Side-chain changes in a minibinder against a plant-type 2Fe-2S ferredoxin

The starting design is a helical minibinder of 74 residues, modelled against a 2Fe-2S ferredoxin from green plants. All structures and binding outcomes here are computed predictions, and none has been measured.

Target: MLRPILTSSASLCTSGASQHESSPPAEGTETVNITYIDKEGKEHTVAAPIGKSLLEVAHDNEIDLEGACEGSLACSTCHLIFEDEGIYKKLPEPHEDELDMLDLAFGLTDTSRLGCQVLASKELEGARVRIPSASRNFYVDGHKPKPH

Starting design: PLVHLRYSEMLEITRKMREDPEMLRLKREVRERNYVSRKYVMRAVMRVLRREGLRVSEKMLMRMYRRMLNWLAQ

The predicted pose of the binder on its target:
Amino acid sequence: MLRPILTSSASLCTSGASQHESSPPAEGTETVNITYIDKEGKEHTVAAPIGKSLLEVAHDNEIDLEGACEGSLACSTCHLIFEDEGIYKKLPEPHEDELDMLDLAFGLTDTSRLGCQVLASKELEGARVRIPSASRNFYVDGHKPKPH
Amino acid sequence: PLVHLRYSEMLEITRKMREDPEMLRLKREVRERNYVSRKYVMRAVMRVLRREGLRVSEKMLMRMYRRMLNWLAQ
């Protein structure tokens, strides 16, 4: 009597709220080591699961990388600067939509990408990415330049 | 005719822009006087494009110009 028919038992396995928090990669998941250099210059070397964006990896490891649009290409706050040009050149060229958002990024460099658009891959083993810091102000035609 | 540069090609040209003597003079002026003229930056950008034999879209021109302003600010 206290054991009602549980004929719908298969449905419980679909409760997919299990991965809400940052967690280590599952056993057998391929990873690459990526170093984030934060605004204070502190280095954070993490195991990045292949296929995750560098924004997701940063957030999963509590690295202070902004990502206001959560990878929707509506902002440039996940701007990262690659220190190694050789590794940077292995990345696929950015699509025009990423370039349009990158054009708005403060401190844009030749090795800049949006972290939400870069997926961890074997080619990124040992990559070092820097989170941009403020640059100094100067005047353009008598006005202070504004960040993009 | 207008040339469409791939992103990597644009980066090569902007690298040449940073080596241009007028651009280097503007870089020193920003460091010493905390000031730059938009007209002179654009003139230097256009000079390098002309030297390379390139005619680019207005969007690409503005992208290169903004990259030079960002570099001057660093």
């Amino acid at each position: 009597m206290l054991r009602p028919i549980l004929t719908s038992s298969a449905s419980l396995c679909t409760s997919g709220a299990s991965q809400h928090e940052s967690s280590p990669p599952a056993e057998g998941t391929e990873t690459v080591n990526i170093t984030y250099i934060d605004k204070e210059g502190k280095e954070h070397t993490v195991a990045a699961p292949i296929g995750k964006s560098l924004l997701e990896v940063a957030h999963d490891n509590e690295i202070d990388l902004e990502g206001a649009c959560e990878g929707s290409l509506a902002c440039s706050t996940c701007h990262l600067i690659f220190e190694d040009e050789g590794i940077y050149k292995k990345l696929p060229e950015p699509h025009e939509d990423e370039l349009d958002m990158l054009d708005l990024a403060f401190g844009l460099t030749d090795t800049s990408r949006l972290g939400c658009q870069v997926l961890a891959s074997k080619e990124l083993e040992g990559a070092r990415v820097r989170i941009p810091s403020a640059s100094r102000n100067f005047y353009v035609d008598g006005h202070k330049p504004k960040p993009h | 005719p207008l040339v469409h540069l791939r992103y990597s090609e644009m980066l090569e040209i902007t690298r040449k822009m940073r080596e241009d003597p007028e651009m280097l003079r503007l870089k020193r002026e920003v460091r010493e006087r905390n000031y730059v003229s938009r007209k002179y930056v654009m003139r230097a950008v256009m000079r390098v494009l002309r030297r390379e034999g390139l005619r680019v879209s207005e969007k690409m021109l503005m992208r290169m110009y903004r990259r030079m302003l960002n570099w001057l600010a660093q």

The binder's helix 1 lies along the target's Glu85, Glu93, Pro94 and Asp110. Helix 4 presents Lys59, Arg63 and Arg66 to an acidic target helix bearing Glu96, Asp100 and Asp103, while Arg67 and Asn70 rest against the target's Leu108. The binder loop from Asn34 to Val36 pairs backbone to backbone with the target's Tyr139 and Asp141. Throughout, residues numbered up to 74 are the binder's, and higher numbers are the target's.

Each design is made from the best one so far, the incumbent, and compared with it.

Design 1. T14S/R15K/R18K is strongly favored by the calculation. In helix 1, the lysines keep the arginines' salt bridges to the target's Glu85 and Asp110, although Lys15 also nears the like-charged Lys89. Ser14, like the threonine, only grazes Asp110, and the binder's Tyr7 gains packing and a hydrogen bond with Tyr88. Slimmer side chains may let the helix settle better, but no single change can take the credit. All three are carried forward in the new incumbent.

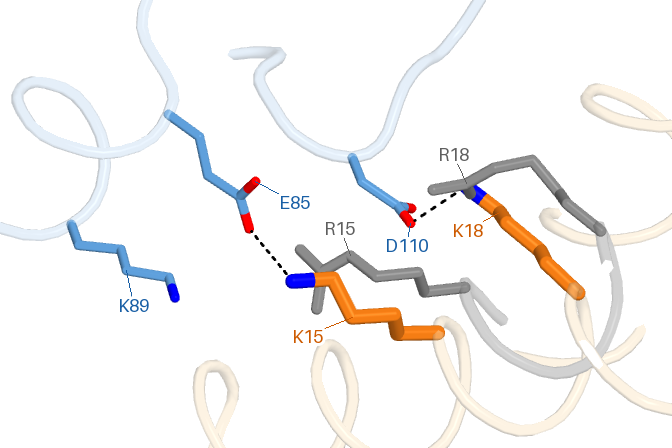
R15K and R18K with the target's Glu85, Lys89 and Asp110; old side chains are gray, new ones orange and target residues blue. Throughout, dashed lines are the polar contacts of just the one model drawn; some don't hold up in repeat predictions, and the text doesn't count them.

Design 2. L11M leaves predicted affinity about the same. Methionine lies against the target's Asp110 as leucine did, and small gains and losses elsewhere appear to cancel. Either hydrophobic side chain seems to serve at this point in helix 1, and the incumbent keeps leucine.

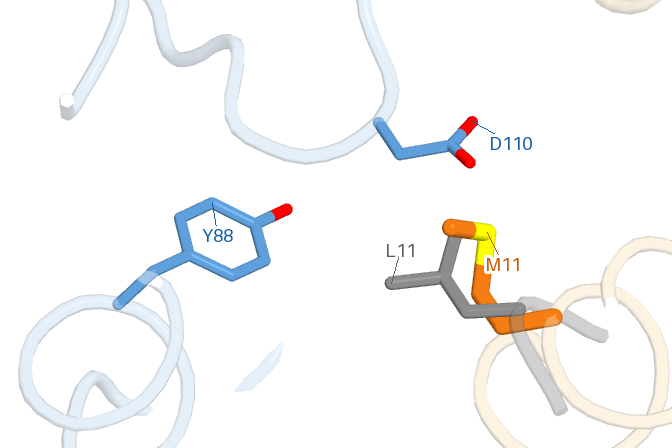
L11M with the target's Tyr88 and Asp110.

Design 3. L11E/R63Y/Q74H scores far below the incumbent, and the calculation finds no reliable placement for the binder. Arg63 had bridged to the target's Glu96, Asp100 and Asp103, which neutral tyrosine cannot do. Glu11 would put a negative charge beside Asp110, and the terminal Gln74 had hydrogen-bonded to the Leu108 backbone in the starting design. The electrostatic changes are plausible causes, though their effects cannot be separated.

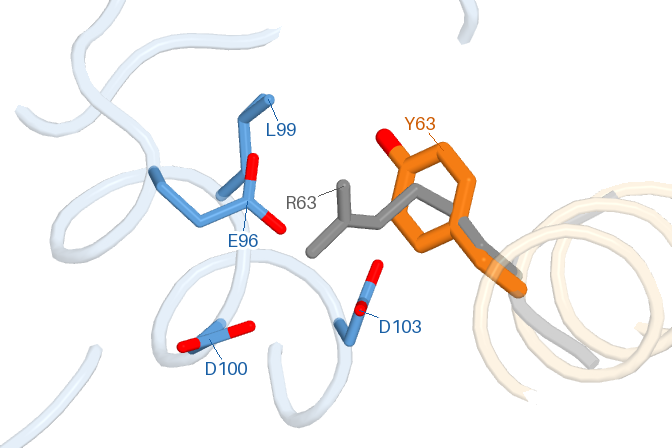
R63Y, laid onto the earlier design's pose, with the target's Glu96, Leu99, Asp100 and Asp103.

Design 4. With Y7A, the modelled interaction gets stronger. Alanine gives up the tyrosine's hydrogen bond to the target's Tyr88 and its contact with Leu99, but still touches Tyr88 and Pro94 and keeps the backbone hydrogen bond to Glu93. The binder's Met10 now reaches Leu99, and Leu11 gains Glu85 and Lys89. Removing the ring probably lets helix 1 seat more snugly, outweighing hydrogen bonds lost at Ser8 and Arg67. This design becomes the incumbent.

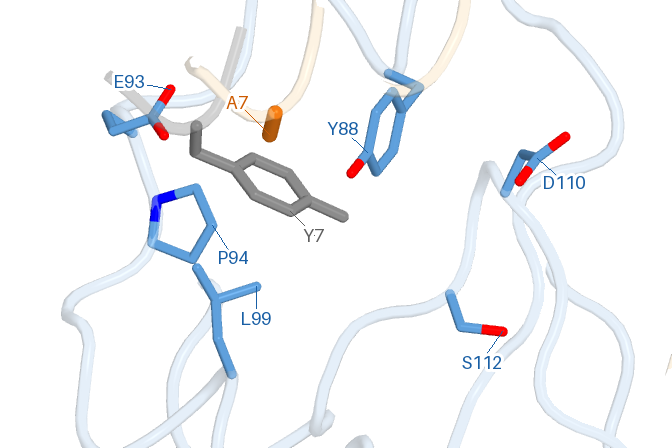
Y7A with the target's Tyr88, Glu93, Pro94, Leu99, Asp110 and Ser112.

Design 5. K59E lowers predicted affinity sharply. From helix 4, Lys59 formed salt bridges with the target's Glu96 and Asp100; glutamate loses these and sits close to Glu96. Attraction presumably turns to repulsion, and a salt bridge gained between the binder's Arg66 and Asp103 does not make up for it.

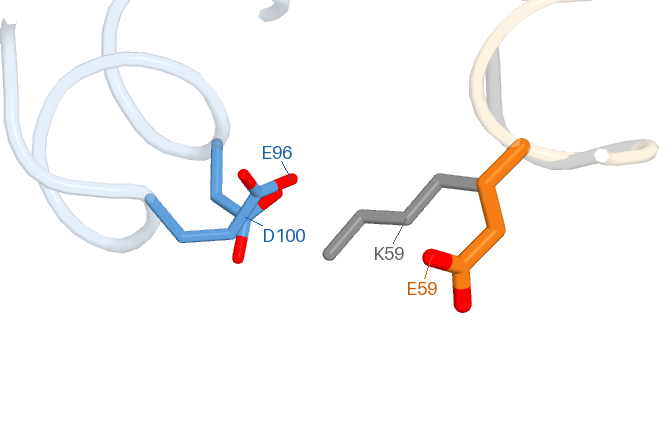
K59E with the target's Glu96 and Asp100.

Design 6. S8Y/S14H/N70M is heavily disfavored by the calculation. Locally, little is lost: Tyr8 only brushes the target, His14 keeps the serine's hydrogen bond to Asp110, and Met70 lies against Leu108 as asparagine did. However, the binder's Ala7, Met10 and Leu11 lose contact with Tyr88, Leu99 and Thr111, respectively. The added bulk in helix 1 may disturb its seating.

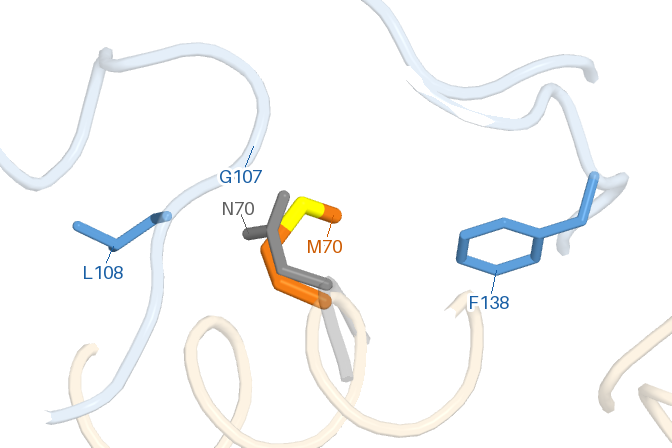
N70M with the target's Gly107, Leu108 and Phe138.

Design 7. S14M scores far below the incumbent. Ser14 now hydrogen-bonds to the target's Asp110 in the incumbent, whereas methionine can only lean against it, and the binder's Met10 again leaves Leu99. Since His14 kept the bond in a design that also fared badly, size may matter here as well as polarity.

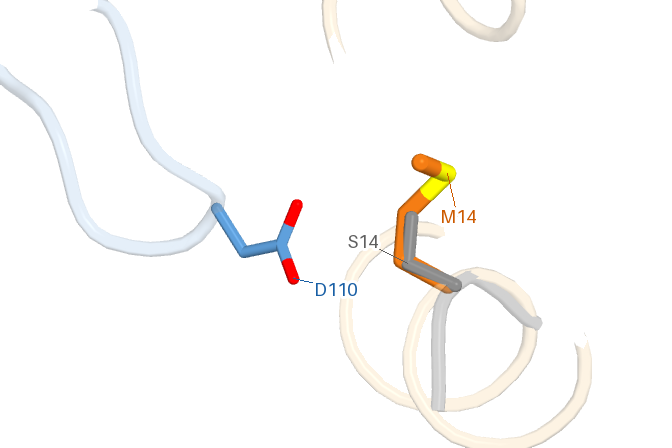
S14M with the target's Asp110.

Design 8. For E12L/K18T/V36I, predicted affinity is much lower. Leu12 and Thr18 make no lasting target contact, forfeiting the salt bridges from Glu12 to the target's Lys89 and from Lys18 to Asp110. In the loop, Ile36 preserves the backbone pairing but loses valine's packing against Phe138 and Val140. Any of these losses could contribute.

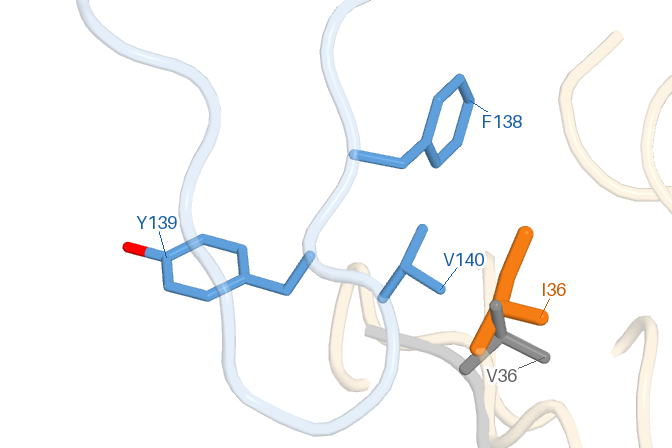
V36I with the target's Phe138, Tyr139 and Val140.

Design 9. A7L/L11M/S14Q makes the modelled interaction much weaker. Leu7 reaches the target's Leu99 but loses Tyr88, and the binder's Met10 is drawn off Leu99. Met11 retains only Asp110 from leucine's broad footprint, and Gln14 loses the serine's hydrogen bond. L11M alone was neutral earlier, alongside Tyr7, so the combined bulk may be what unseats helix 1.

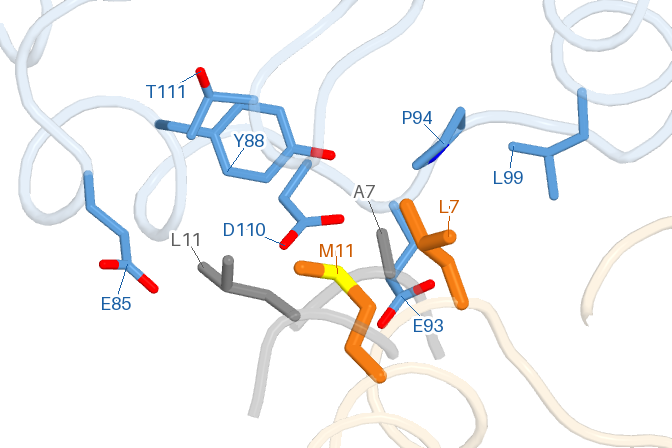
A7L and L11M with the target's Glu85, Tyr88, Glu93, Pro94, Leu99, Asp110 and Thr111.

Design 10. K15Y/R31S/R38K is disfavored by the calculation. Tyr15 trades a salt bridge with the target's Glu85 for a hydrogen bond, and Ser31 drops a marginal contact with Arg136. In helix 3, Lys38 keeps the backbone hydrogen bond to Asp141 and the contact with Val140, but no longer packs against Asp141. Several modest losses may add up.

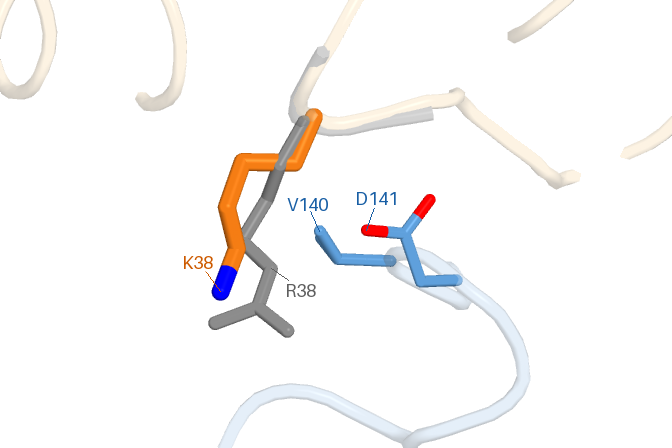
R38K with the target's Val140 and Asp141.

Design 11. R6T scores level with the incumbent, which stays in place. In the loop before helix 1, threonine touches the target's Glu93 just as arginine did. Arg6 makes no salt bridge in the incumbent, which may be why its charge is dispensable.

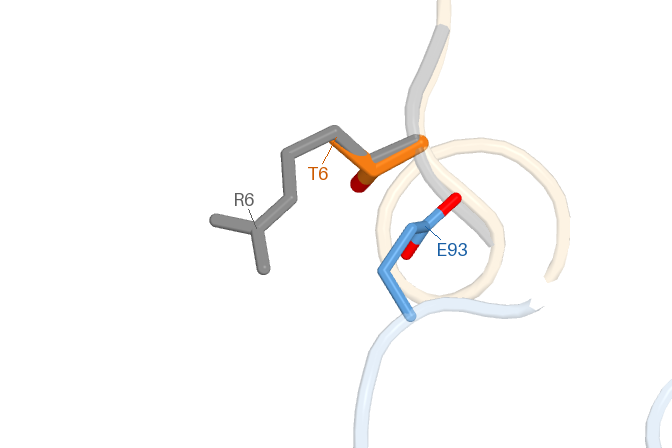
R6T with the target's Glu93.

Design 12. With M64F, predicted affinity is lower. Neither side chain at this helix 4 position holds a contact with the target, yet the binder's Ala7 loses Tyr88 and Met10 loses Leu99. The rigid ring may alter the binder's internal packing, but direct contacts do not explain the result.

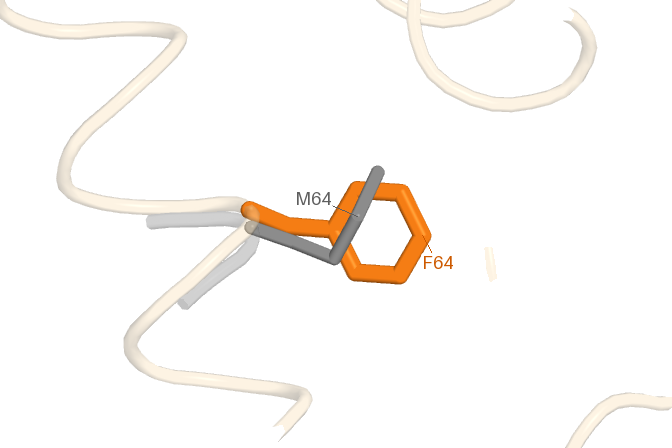
M64F, with no target residue close enough to be drawn.

Design 13. R63S is strongly disfavored by the calculation, which can no longer settle on a bound pose. Arginine reached the target's Glu96, Asp100 and Asp103 with its charge while its long stem lay against Leu99. Serine has neither the charge nor the reach. This isolated change agrees with design 3 and suggests that Arg63 anchors helix 4.

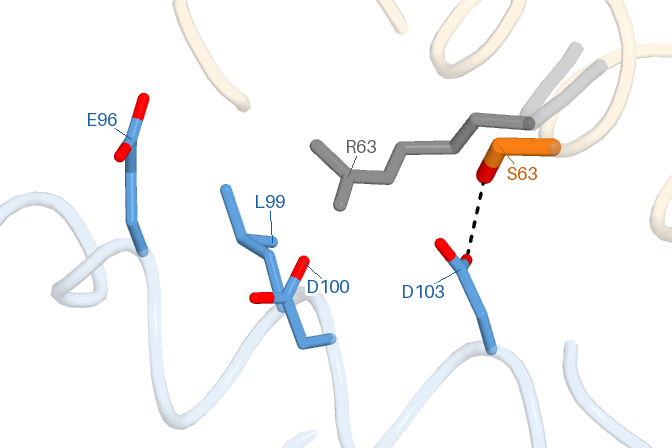
R63S with the target's Glu96, Leu99, Asp100 and Asp103.

Design 14. L11I/S14T/V36K scores far below the incumbent. Ile11 keeps only the target's Tyr88 and Asp110 from leucine's contacts, while Thr14 retains the hydrogen bond to Asp110. Lys36 loses both the packing and the backbone pairing that valine had, and the binder's Val30 lets go of Arg136 and Phe138. The loop's release is a likely cause, though helix 1 suffers too.

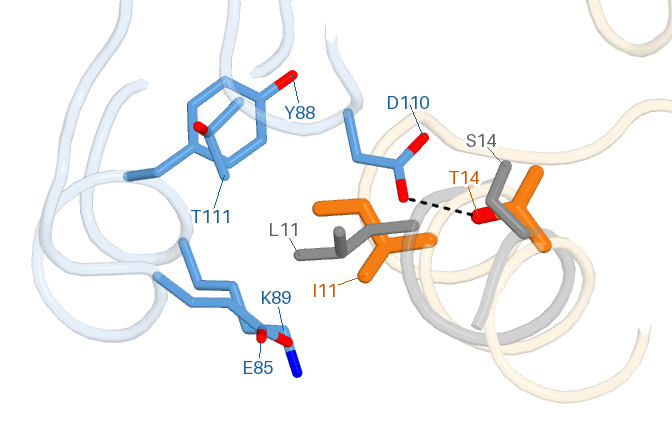
L11I and S14T with the target's Glu85, Tyr88, Lys89, Asp110 and Thr111.

Design 15. Under A7P, the modelled interaction gets much weaker. Proline touches the target's Glu93, Pro94 and Leu99, but has no amide hydrogen, and the backbone hydrogen bond to Glu93 disappears. The Tyr88 contact goes too. As with tyrosine and leucine, a residue 7 that reaches Leu99 seems to keep the binder's Met10 away from it.

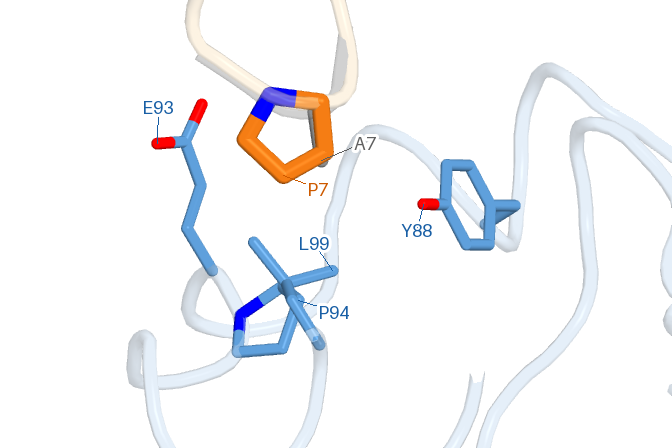
A7P with the target's Tyr88, Glu93, Pro94 and Leu99.

Design 16. R67S scores far below the incumbent and leaves the binder's placement uncertain. In the incumbent, this helix 4 arginine simply rests against the target's Leu108, which hardly explains so large an effect. In several related designs it also bonds to Asp110 or the Thr109 backbone, so both length and charge may count.

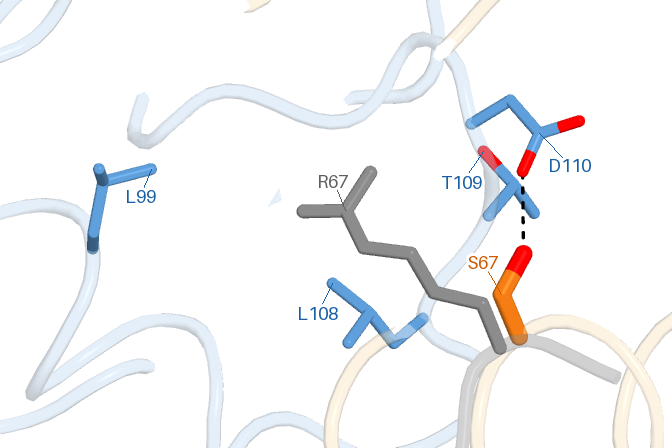
R67S with the target's Leu99, Leu108, Thr109 and Asp110.

Design 17. A73E gives a lower predicted affinity. Near the end of helix 4, glutamate still touches the target's Phe138, but the binder's Val30 loses its backbone hydrogen bond to Arg136. A larger, charged side chain may suit this aromatic neighbor less well than a methyl group.

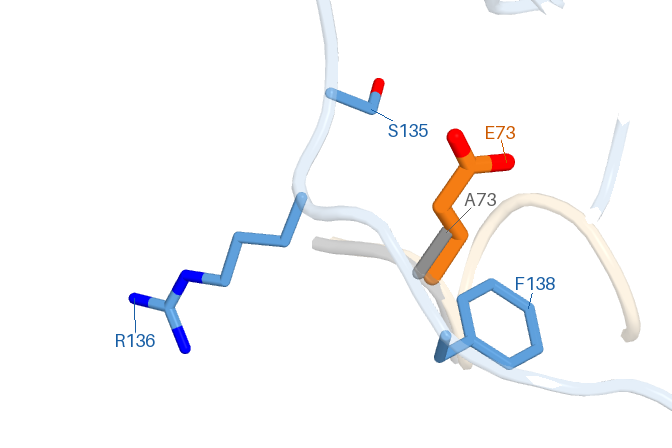
A73E with the target's Ser135, Arg136 and Phe138.

Design 18. The calculation strongly disfavors S14N/K18R/V45I. Asn14 and Arg18 preserve the hydrogen bond and salt bridge to the target's Asp110, and position 45 in helix 3 stays out of contact. The binder's Met10 loses Leu99 once more. Crowding around Asp110 is a possible cause, though no change is isolated.

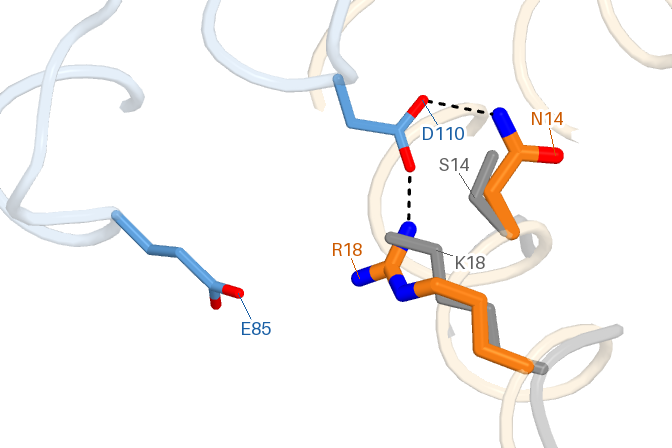
S14N and K18R with the target's Glu85 and Asp110.

Design 19. K15H/Y35K/R38Q leaves the modelled interaction essentially unchanged, and the incumbent stands. His15 hydrogen-bonds to the target's Glu85 in place of a salt bridge, Lys35 keeps only Tyr139 from the tyrosine's contacts, and Gln38 keeps only the backbone hydrogen bond to Asp141. These side chains seem adaptable, so lost charge pairing at position 15 is unlikely to explain design 10 by itself.

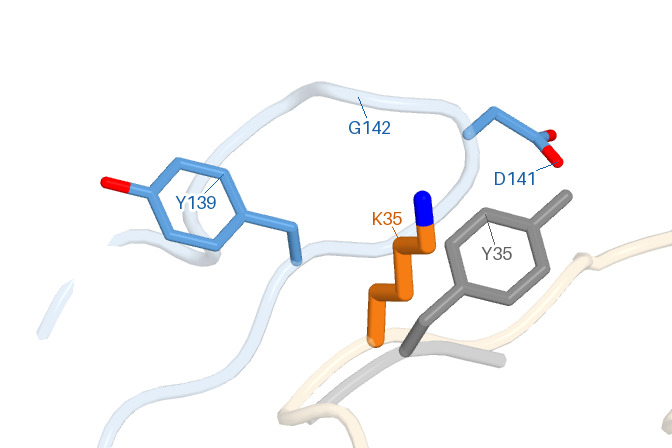
Y35K with the target's Tyr139, Asp141 and Gly142.

The best design overall is design 4, which carries Y7A/T14S/R15K/R18K and scores far above the starting design.

Final design: PLVHLRASEMLEISKKMKEDPEMLRLKREVRERNYVSRKYVMRAVMRVLRREGLRVSEKMLMRMYRRMLNWLAQ

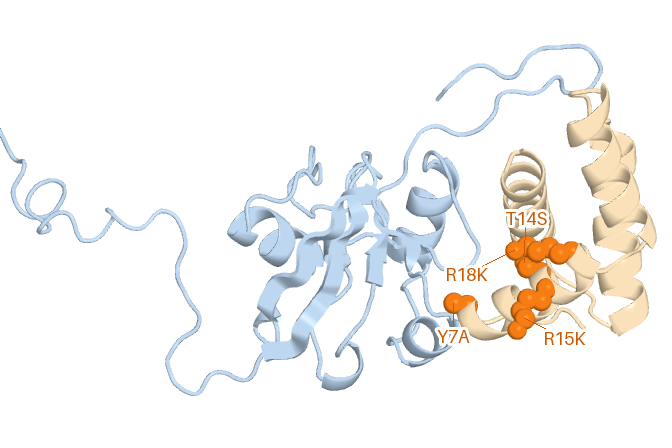
The whole final complex, with the target pale blue, the binder pale orange and side chains that differ from the start as orange spheres.

Against this ferredoxin, the predictions favor long, positively charged side chains on the binder's helix 4: Lys59 and Arg63 facing the target's acidic helix, and Arg67 beside Leu108. Charge reversal at 59, or serine at 63 or 67, carries a large predicted cost.

On helix 1, they favor a close fit. Alanine at 7 keeps the backbone bond to the target's Glu93 and appears to leave room for the binder's Met10 and Leu11 to pack. Small, polar Ser14 and basic Lys18 suit the target's Asp110. Proline at 7 and bulk at 7 or 14 are best avoided, although only some of those changes were tested alone.

Toward the target's Phe138 to Asp141, the predictions favor intact backbone pairing, with valine at binder position 36 (judged only from combined changes) and alanine over glutamate at 73. Methionine is preferred to phenylalanine at 64, despite making no steady target contact. Binder positions 6, 15, 35 and 38 appear to allow more freedom.